# Designing a minibinder against the strands of an L,D-transpeptidase domain

A protein surface built largely of β-strands poses a mixed chemical problem. Here, nonpolar side chains lie among histidines, serines, charged groups and exposed backbone. A binder must cover the greasy parts while making up for the water it strips from the polar ones. The target is an L,D-TPase catalytic domain-containing protein from Nocardioidaceae, and the binder is a 91-residue miniprotein. All structures and binding outcomes here come from computation, not measurement.

Target sequence: MSGTTSLPPDSGEGRRIVFSEGQQRVWLVDDAGKVVRTYLVSGSLTDNLFEGTYEVFSRSRHAIGIDDSGTMEYFVRFTHGTGGAAIGFHTIPVDDGKPVQTRAELGTPQSHGCIRQARRDAIALWDFAPVGTTVVVTA

Starting binder: GIRKIKEGEYIAVLGDITIKAYRIKGYIILSVKKGDKEVDAEYSVESDVDLEQILRQIYKYLGIKEDPEEVLRILREMIRKIREEYAKLKQ

Modelled complex:
């Protein structure tokens, strides 16, 4: 039972969201440098989100997928992928009335770009991250 | 009709349906509202998306039963205007 979920080194400064592709984990870091929340997520199955620093540019309380991939809530967008679809954080999508993955599967890659979250964590990130919030993607 | 709110932002009201399209940097956001329900779709301004498919998904989410032809025409016009304005910014 390792309780250590240390913020990755070289993950930026100040108020920010940090997403580690290797750990499939998000940290919410306040302006004092304190990790106020950390949790497992499901990001991309493929290597299509580059490490770097991004900025939240739009948010949608309810959204649909462009390629008919279902619906999601609390979508916080910070970049885009191939084909023009936005990449961001949101809830586990619902397709034909069914979640596309279970919450138990969070912590492993599952998506084709976006970062899927349990609903309570998606709400927390939404409250944390207005437009302009820094997003750091690490290994 | 279509009203321009500002450069890159358009709104139209058709009955109880509100249609909005706007640009943030290189992305278009479509927002459709009926009653207290609202849903968005977002894509790169330079991408050719299947707008009919997007609108069908919006209608499914919002429970809209009416023929989408007029809404689709409005969206296409909004998107055309946004793309023209964006192209001028890149010149």
């Amino acid at each position: 039972m390792s309780g250590t979920t240390s913020l990755p080194p070289d993950s930026g400064e100040g108020r920010r969201i940090v997403f580690s592709e290797g750990q499939q984990r998000v940290w919410l870091v306040d302006d004092a440098g304190k990790v106020v929340r950390t949790y497992l997520v499901s990001g991309s199955l493929t290597d299509n989100l580059f490490e770097g620093t991004y900025e939240v540019f739009s948010r949608s309380r309810h959204a649909i997928g462009i390629d008919d991939s279902g619906t999601m809530e609390y979508f916080v967008r910070f970049t885009h992928g191939t084909g023009g679809a936005a990449i961001g954080f949101h809830t586990i999508p619902v397709d034909d009335g069914k979640p596309v993955q279970t919450r138990a599967e969070l912590g492993t890659p599952q998506s084709h770009g976006c970062i899927r979250q349990a609903r309570r964590d998606a709400i927390a990130l939404w409250d944390f991250a207005p437009v302009g919030t820094t997003v750091v993607v690490t290994a | 009709g279509i009203r321009k709110i500002k450069e890159g932002e358009y709104i139209a009201v058709l009955g109880d349906i509100t249609i909005k399209a706007y640009r943030i940097k290189g992305y278009i956001i479509l927002s459709v509202k009926k009653g207290d329900k609202e849903v968005d779709a977002e894509y790169s301004v330079e991408s050719d998306v299947d707008l009919e498919q997007i609108l069908r998904q919006i209608y499914k989410y919002l429970g809209i039963k009416e023929d989408p032809e007029e809404v689709l025409r409005i969206l296409r016009e909004m998107i055309r205007k946004i793309r023209e304005e964006y192209a001028k910014l890149k010149q």

In the starting model, the binder's fifth strand, called the contact strand here, pairs with the target backbone at H62 and I64. The binder's first helix lies over target H62, I64 and I66, while binder Y27 reaches target F57 and H80. Each variant is made from, and compared with, the best design so far, called the template.

## The strand facing target F57 and R77

Does V39->I + E42->V leave binding unchanged?

Result: No, predicted binding goes up, and this variant becomes the template. Binder I39 keeps valine's contacts with target H62, A63 and I64, and its extra carbon brings T71 within reach. Binder position 42 gives up a salt bridge to target R77, but still lies against it and now also meets F57 and A86. Better nonpolar coverage probably outweighs the lost charge pair, although neither substitution can be credited alone.

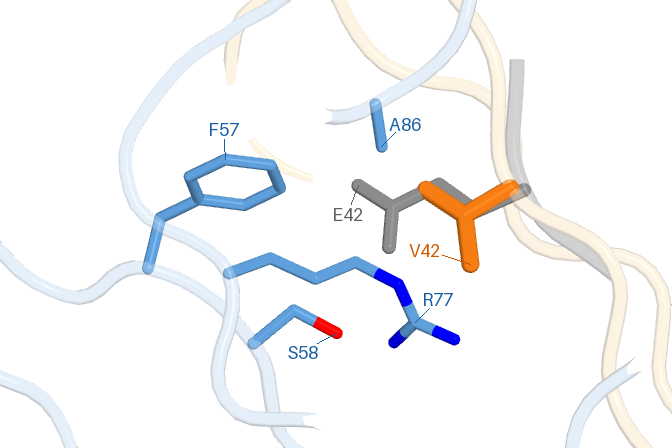
E42->V beside target F57, R77 and A86, with the old side chain in gray, the new one in orange and target residues in blue. Only one of the repeated predictions is pictured each time, with dashes for its possible hydrogen bonds; only those that persist from model to model count as bonds in the text.

Does V42->N push affinity up or down?

Result: Down, and sharply, in the prediction. Asparagine stays against target R77 and A86 but loses F57. Binder Y43 and I58 also come away from target I66 and I64. A polar amide seems a poor replacement for valine beside an aromatic ring, and it favors strand geometry less.

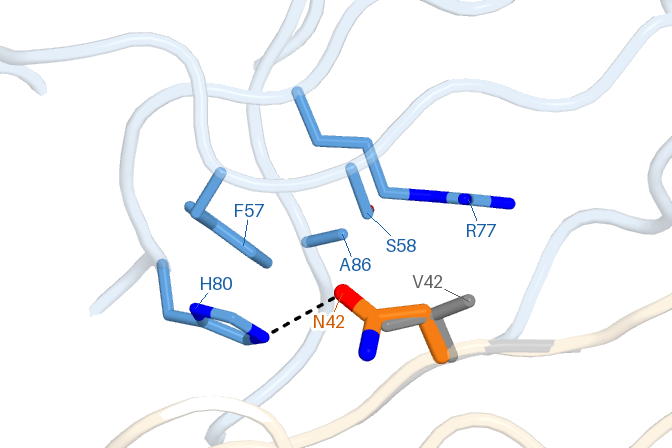
V42->N among target F57, R77, H80 and A86.

A useful variant must be at least as good as the template. Does V42->L clear that bar?

Result: Yes, it is predicted to roughly match it. Leucine touches the same target residues as valine: F57, R77 and A86. This patch appears to accept either modest aliphatic side chain. A tie does not replace the template, so V42 stays.

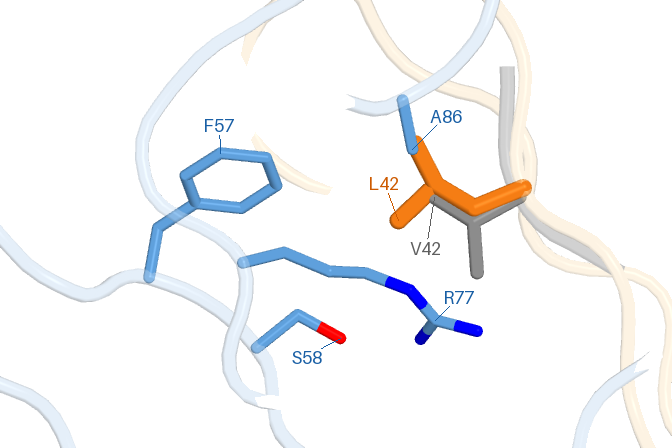
V42->L with target F57, R77 and A86.

## The helix and strand around target H62 and I64

What would you expect if Q57->H were applied to the binder?

Result: Expect roughly unchanged binding. On the binder's helix, histidine rests against target I64 just as glutamine does. The contact probably needs only some side-chain surface, which both supply. The template keeps Q57.

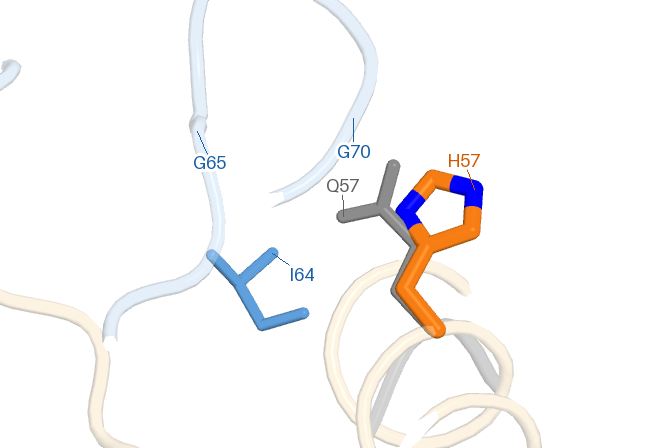
Q57->H near target I64, G65 and G70.

Does I39->N leave binding unchanged?

Result: No, modelled binding drops steeply. Asparagine forms hydrogen bonds to the target backbone at A63 and I64, but of isoleucine's packing against H62, A63, I64 and T71, only the A63 contact survives. Binder Y61 also stops packing against target H62. The new bonds may do little more than replace bonds to water, leaving the lost packing unpaid.

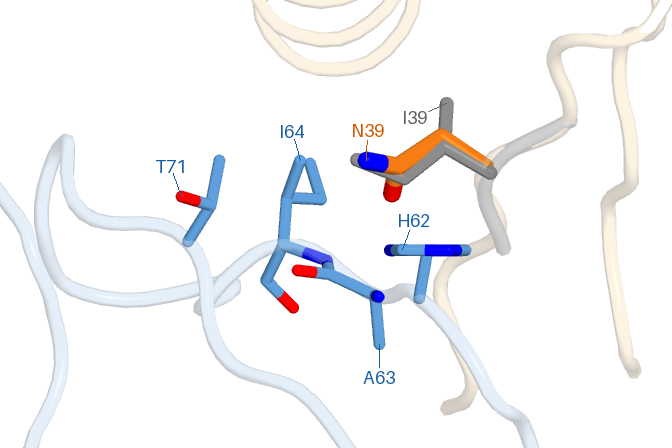
I39->N beside target H62, A63, I64 and T71.

Which way does Y61->L move affinity?

Result: Far down, by prediction. In the binder's helix, tyrosine hydrogen-bonds to target H62 and lies against both H62 and T71. Leucine retains only T71, and binder I39 loses target I64 and T71. Being hydrophobic is apparently not enough here: the ring may both reach the histidine and brace I39.

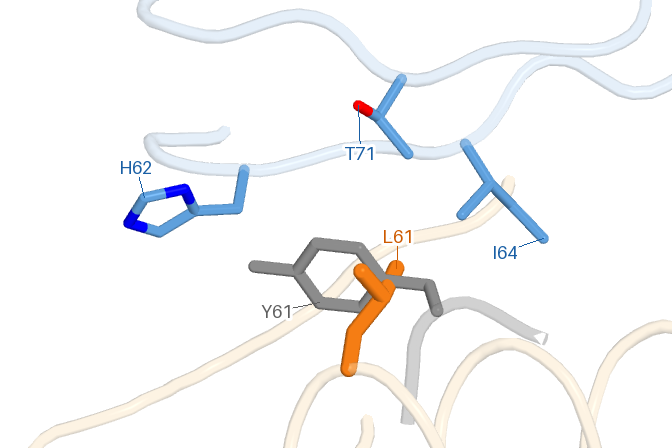
Y61->L with target H62, I64 and T71.

Is D40->P + K60->N at least as good as the template?

Result: No, it is predicted to fall far short. Binder D40 hydrogen-bonds to target S60 and pairs through its backbone with H62 and I64. Proline, which has no backbone NH, keeps only the I64 pairing. On the helix, N60 loses lysine's salt bridge to target D96, and binder Y61 lets go of target H62. Broken strand pairing is a plausible cause, but the two substitutions are not separated.

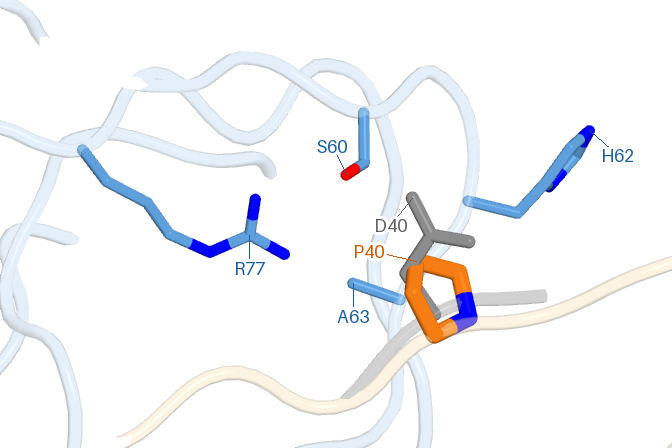
D40->P near target S60, H62, A63 and R77.

What should we expect from Y27->E + Y61->F?

Result: Expect about the same binding, so the template stands. On the binder's fourth strand, E27 keeps the contact with target F57 and a hydrogen bond to H80. It trades packing on T79 and H80 for a hydrogen bond to S58 and a salt bridge to R77. Binder F61 still lies against target H62, without the hydrogen bond or the T71 contact. Set beside leucine, this suggests that the ring matters more than the hydroxyl, though gains at position 27 could mask a loss.

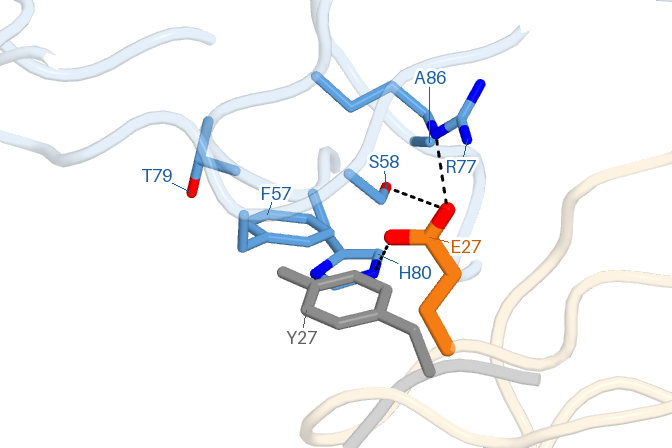
Y27->E among target F57, S58, R77, T79 and H80.

Does I54->T leave binding unchanged?

Result: No, computed binding goes down. From the binder's helix, isoleucine covers target I64 and I66, whereas threonine only grazes them. Threonine is similarly branched but shorter and more polar, which probably leaves this greasy patch poorly covered.

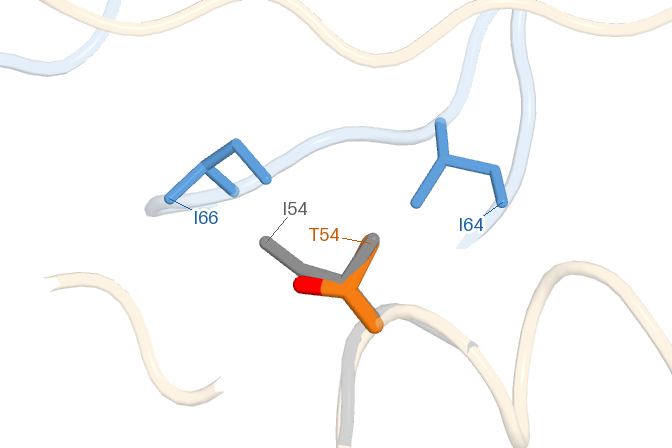
I54->T beside target I64 and I66.

## The middle of the contact strand and its neighbors

Does D40->R + A41->D raise or lower affinity?

Result: It lowers predicted affinity greatly, and the binder adopts a different pose. Binder position 40 leaves target S60, H62 and I64; as arginine, it touches I66, forms a salt bridge with D67 and pairs with the G84 backbone. Binder position 41 leaves target I64 and hydrogen-bonds to H80. Reversing one charge and placing another beside an isoleucine may make the original alignment untenable. The new contacts belong to a rearranged complex and do not make up the loss.

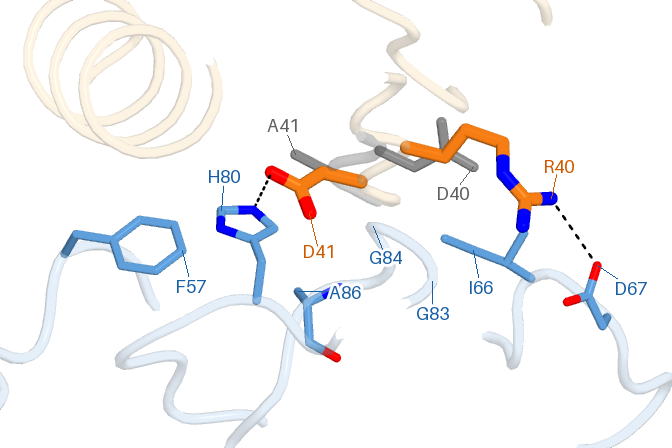
D40->R + A41->D, with the old binder laid onto the new pose, near target I66, D67, H80 and G84.

Does V42->Y meet the bar set by the template?

Result: No, it falls short in the prediction. Tyrosine keeps target F57, R77 and A86 and adds packing and a hydrogen bond at H80. However, binder Y27 loses its own hydrogen bond to target H80 and its contacts with F57 and T79. The large ring seems to gain ground at its neighbor's expense.

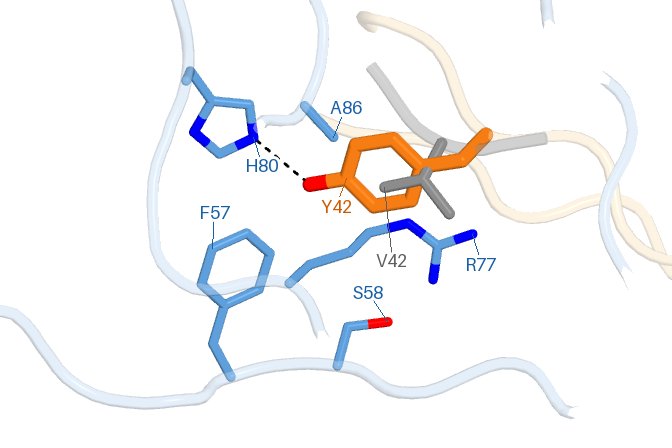
V42->Y among target F57, R77, H80 and A86.

What would you expect of I24->V?

Result: Expect little change in binding. On the binder's third strand, either side chain only brushes target F57, so removing a carbon probably has little to disturb. I24 remains in the template.

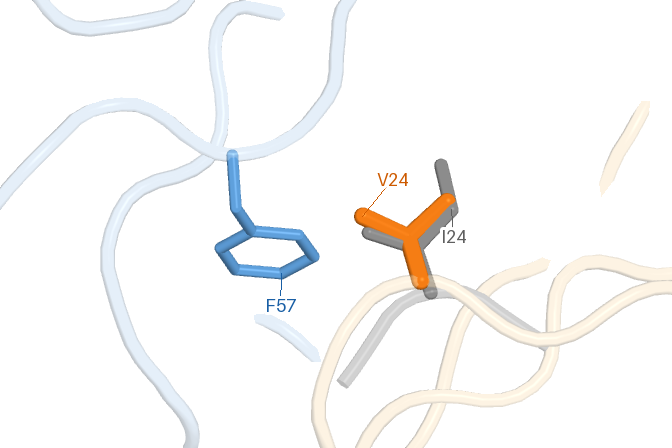
I24->V near target F57.

Does K25->E + A41->I leave binding unchanged?

Result: Yes, predicted binding is essentially unchanged, and neither substitution is kept. Binder loop position 25 hardly meets the target with either charge. Binder I41 adds target I66 to alanine's I64 contact, but binder I54 loses I66. Contact with target A86 likewise passes from binder V42 to Y27. Packing seems to be redistributed rather than increased.

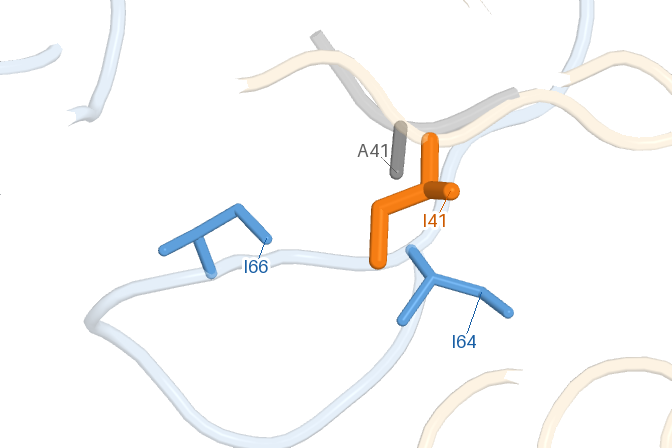
A41->I beside target I64 and I66.

## The edge near target H80 and G84

Does G26->K + S47->A push affinity up or down?

Result: Up, by prediction, and this variant becomes the template. Both positions lie in binder loops. G26 has no lasting contact, whereas lysine lays its long side chain against target H80. Binder position 47 exchanges a hydrogen bond to the backbone of target G83 for packing against G84. Closer coverage of this edge may explain the gain, but either substitution could be responsible.

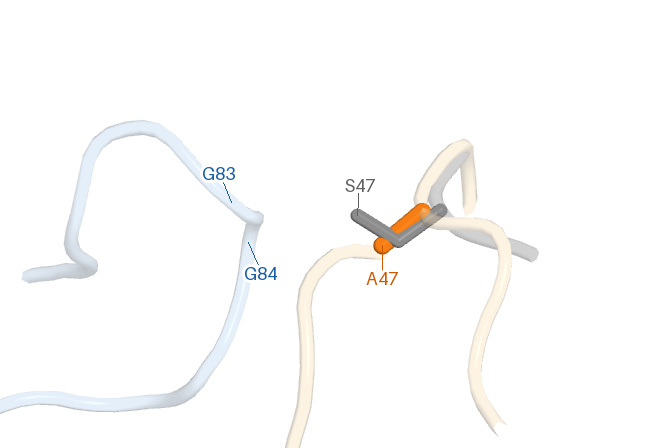
S47->A near target G83 and G84.

Is S44->V at least as good as this template?

Result: Yes, it is predicted to surpass it, and becomes the template in turn. On the contact strand, serine and valine both touch target H80 and G84 and pair with the G84 backbone, so the contacts alone do not explain the gain. Valine may offer more nonpolar surface, and its preference for strands may steady the pairing.

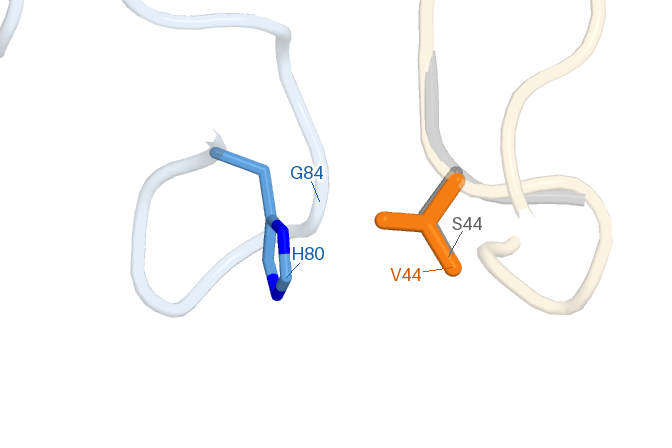
S44->V with target H80 and G84.

## Across the strand and helix

What would you expect from D40->G + Y61->H?

Result: Expect much weaker binding. Glycine preserves backbone pairing with target H62 and I64, but loses the hydrogen bond to S60 and the salt bridge that binder D40 makes with target R77 in this template. Binder H61 touches target T71 but, like leucine, loses H62. Either loss, or glycine's flexibility, could contribute. Backbone pairing alone appears insufficient.

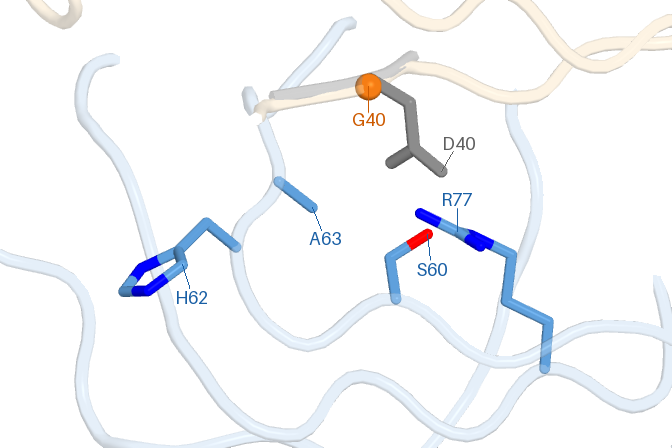
D40->G near target S60, H62 and R77.

Does Y43->W leave binding unchanged?

Result: Yes, to judge by the prediction, so Y43 stays. Both rings on the contact strand rest against target I66. Elsewhere, binder A41 and I54 gain target I64 and binder Q57 bonds to the target backbone at G65, while binder I39 and Y61 lose target T71. These shifts may cancel out.

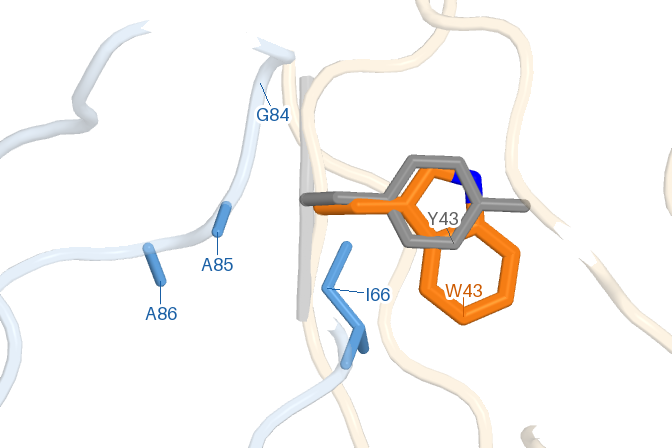
Y43->W beside target I66, G84, A85 and A86.

Which way does Q57->L + I58->F move affinity?

Result: Neither way, the prediction suggests, and the template is retained. Both helix positions touch target I64 before and after, while binder Y61 loses target T71. The added hydrophobic bulk finds no new partner, which may be why it brings no benefit.

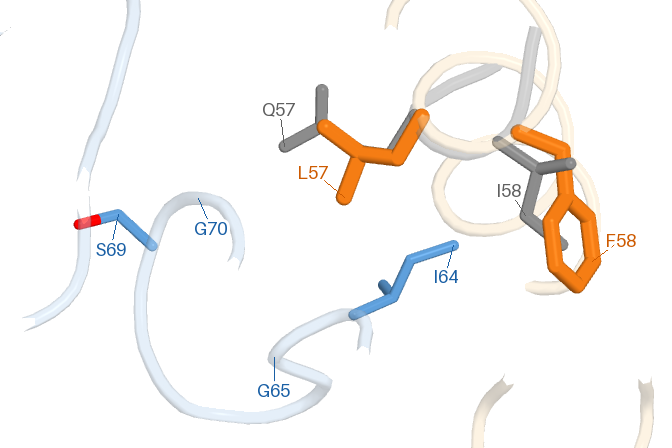
Q57->L + I58->F near target I64, G65, S69 and G70.

## The whole interface

The best design carries G26->K + V39->I + E42->V + S44->V + S47->A. It is predicted to bind far better than the starting binder, and its interface is modelled with confidence.

Final binder: GIRKIKEGEYIAVLGDITIKAYRIKKYIILSVKKGDKEIDAVYVVEADVDLEQILRQIYKYLGIKEDPEEVLRILREMIRKIREEYAKLKQ

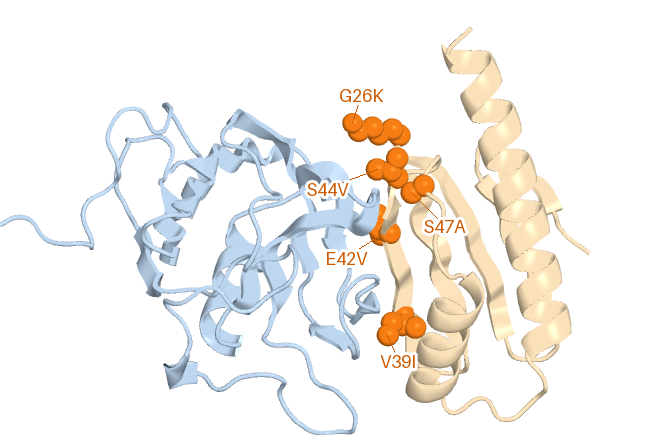
The final complex, with the target in pale blue, the binder in pale orange and side chains that differ from the start as orange spheres.

The predictions favor a binder strand that pairs with the target backbone at H62, I64, G84 and A86 and carries compact nonpolar side chains. On the binder, that means isoleucine at 39, valine or leucine at 42, and valine at 44. Aspartate at 40 is worth keeping for target S60 and R77, although its replacements are only tested alongside other substitutions.

On the binder's helix, the models favor isoleucine at 54 to cover target I66, and tyrosine, or possibly phenylalanine, at 61 against target H62. Binder K26 and Y27 cover target H80, with A47 retained alongside K26. Binder positions 24, 25, 41, 43, 57 and 58 tolerate some changes without a predicted gain.

The predictions argue against asparagine at binder positions 39 and 42, threonine at 54, leucine at 61, and a ring at 42 that competes with Y27. They also discourage changes that break or shift the strand pairing. A new hydrogen bond is a poor bargain on this surface when it costs established packing.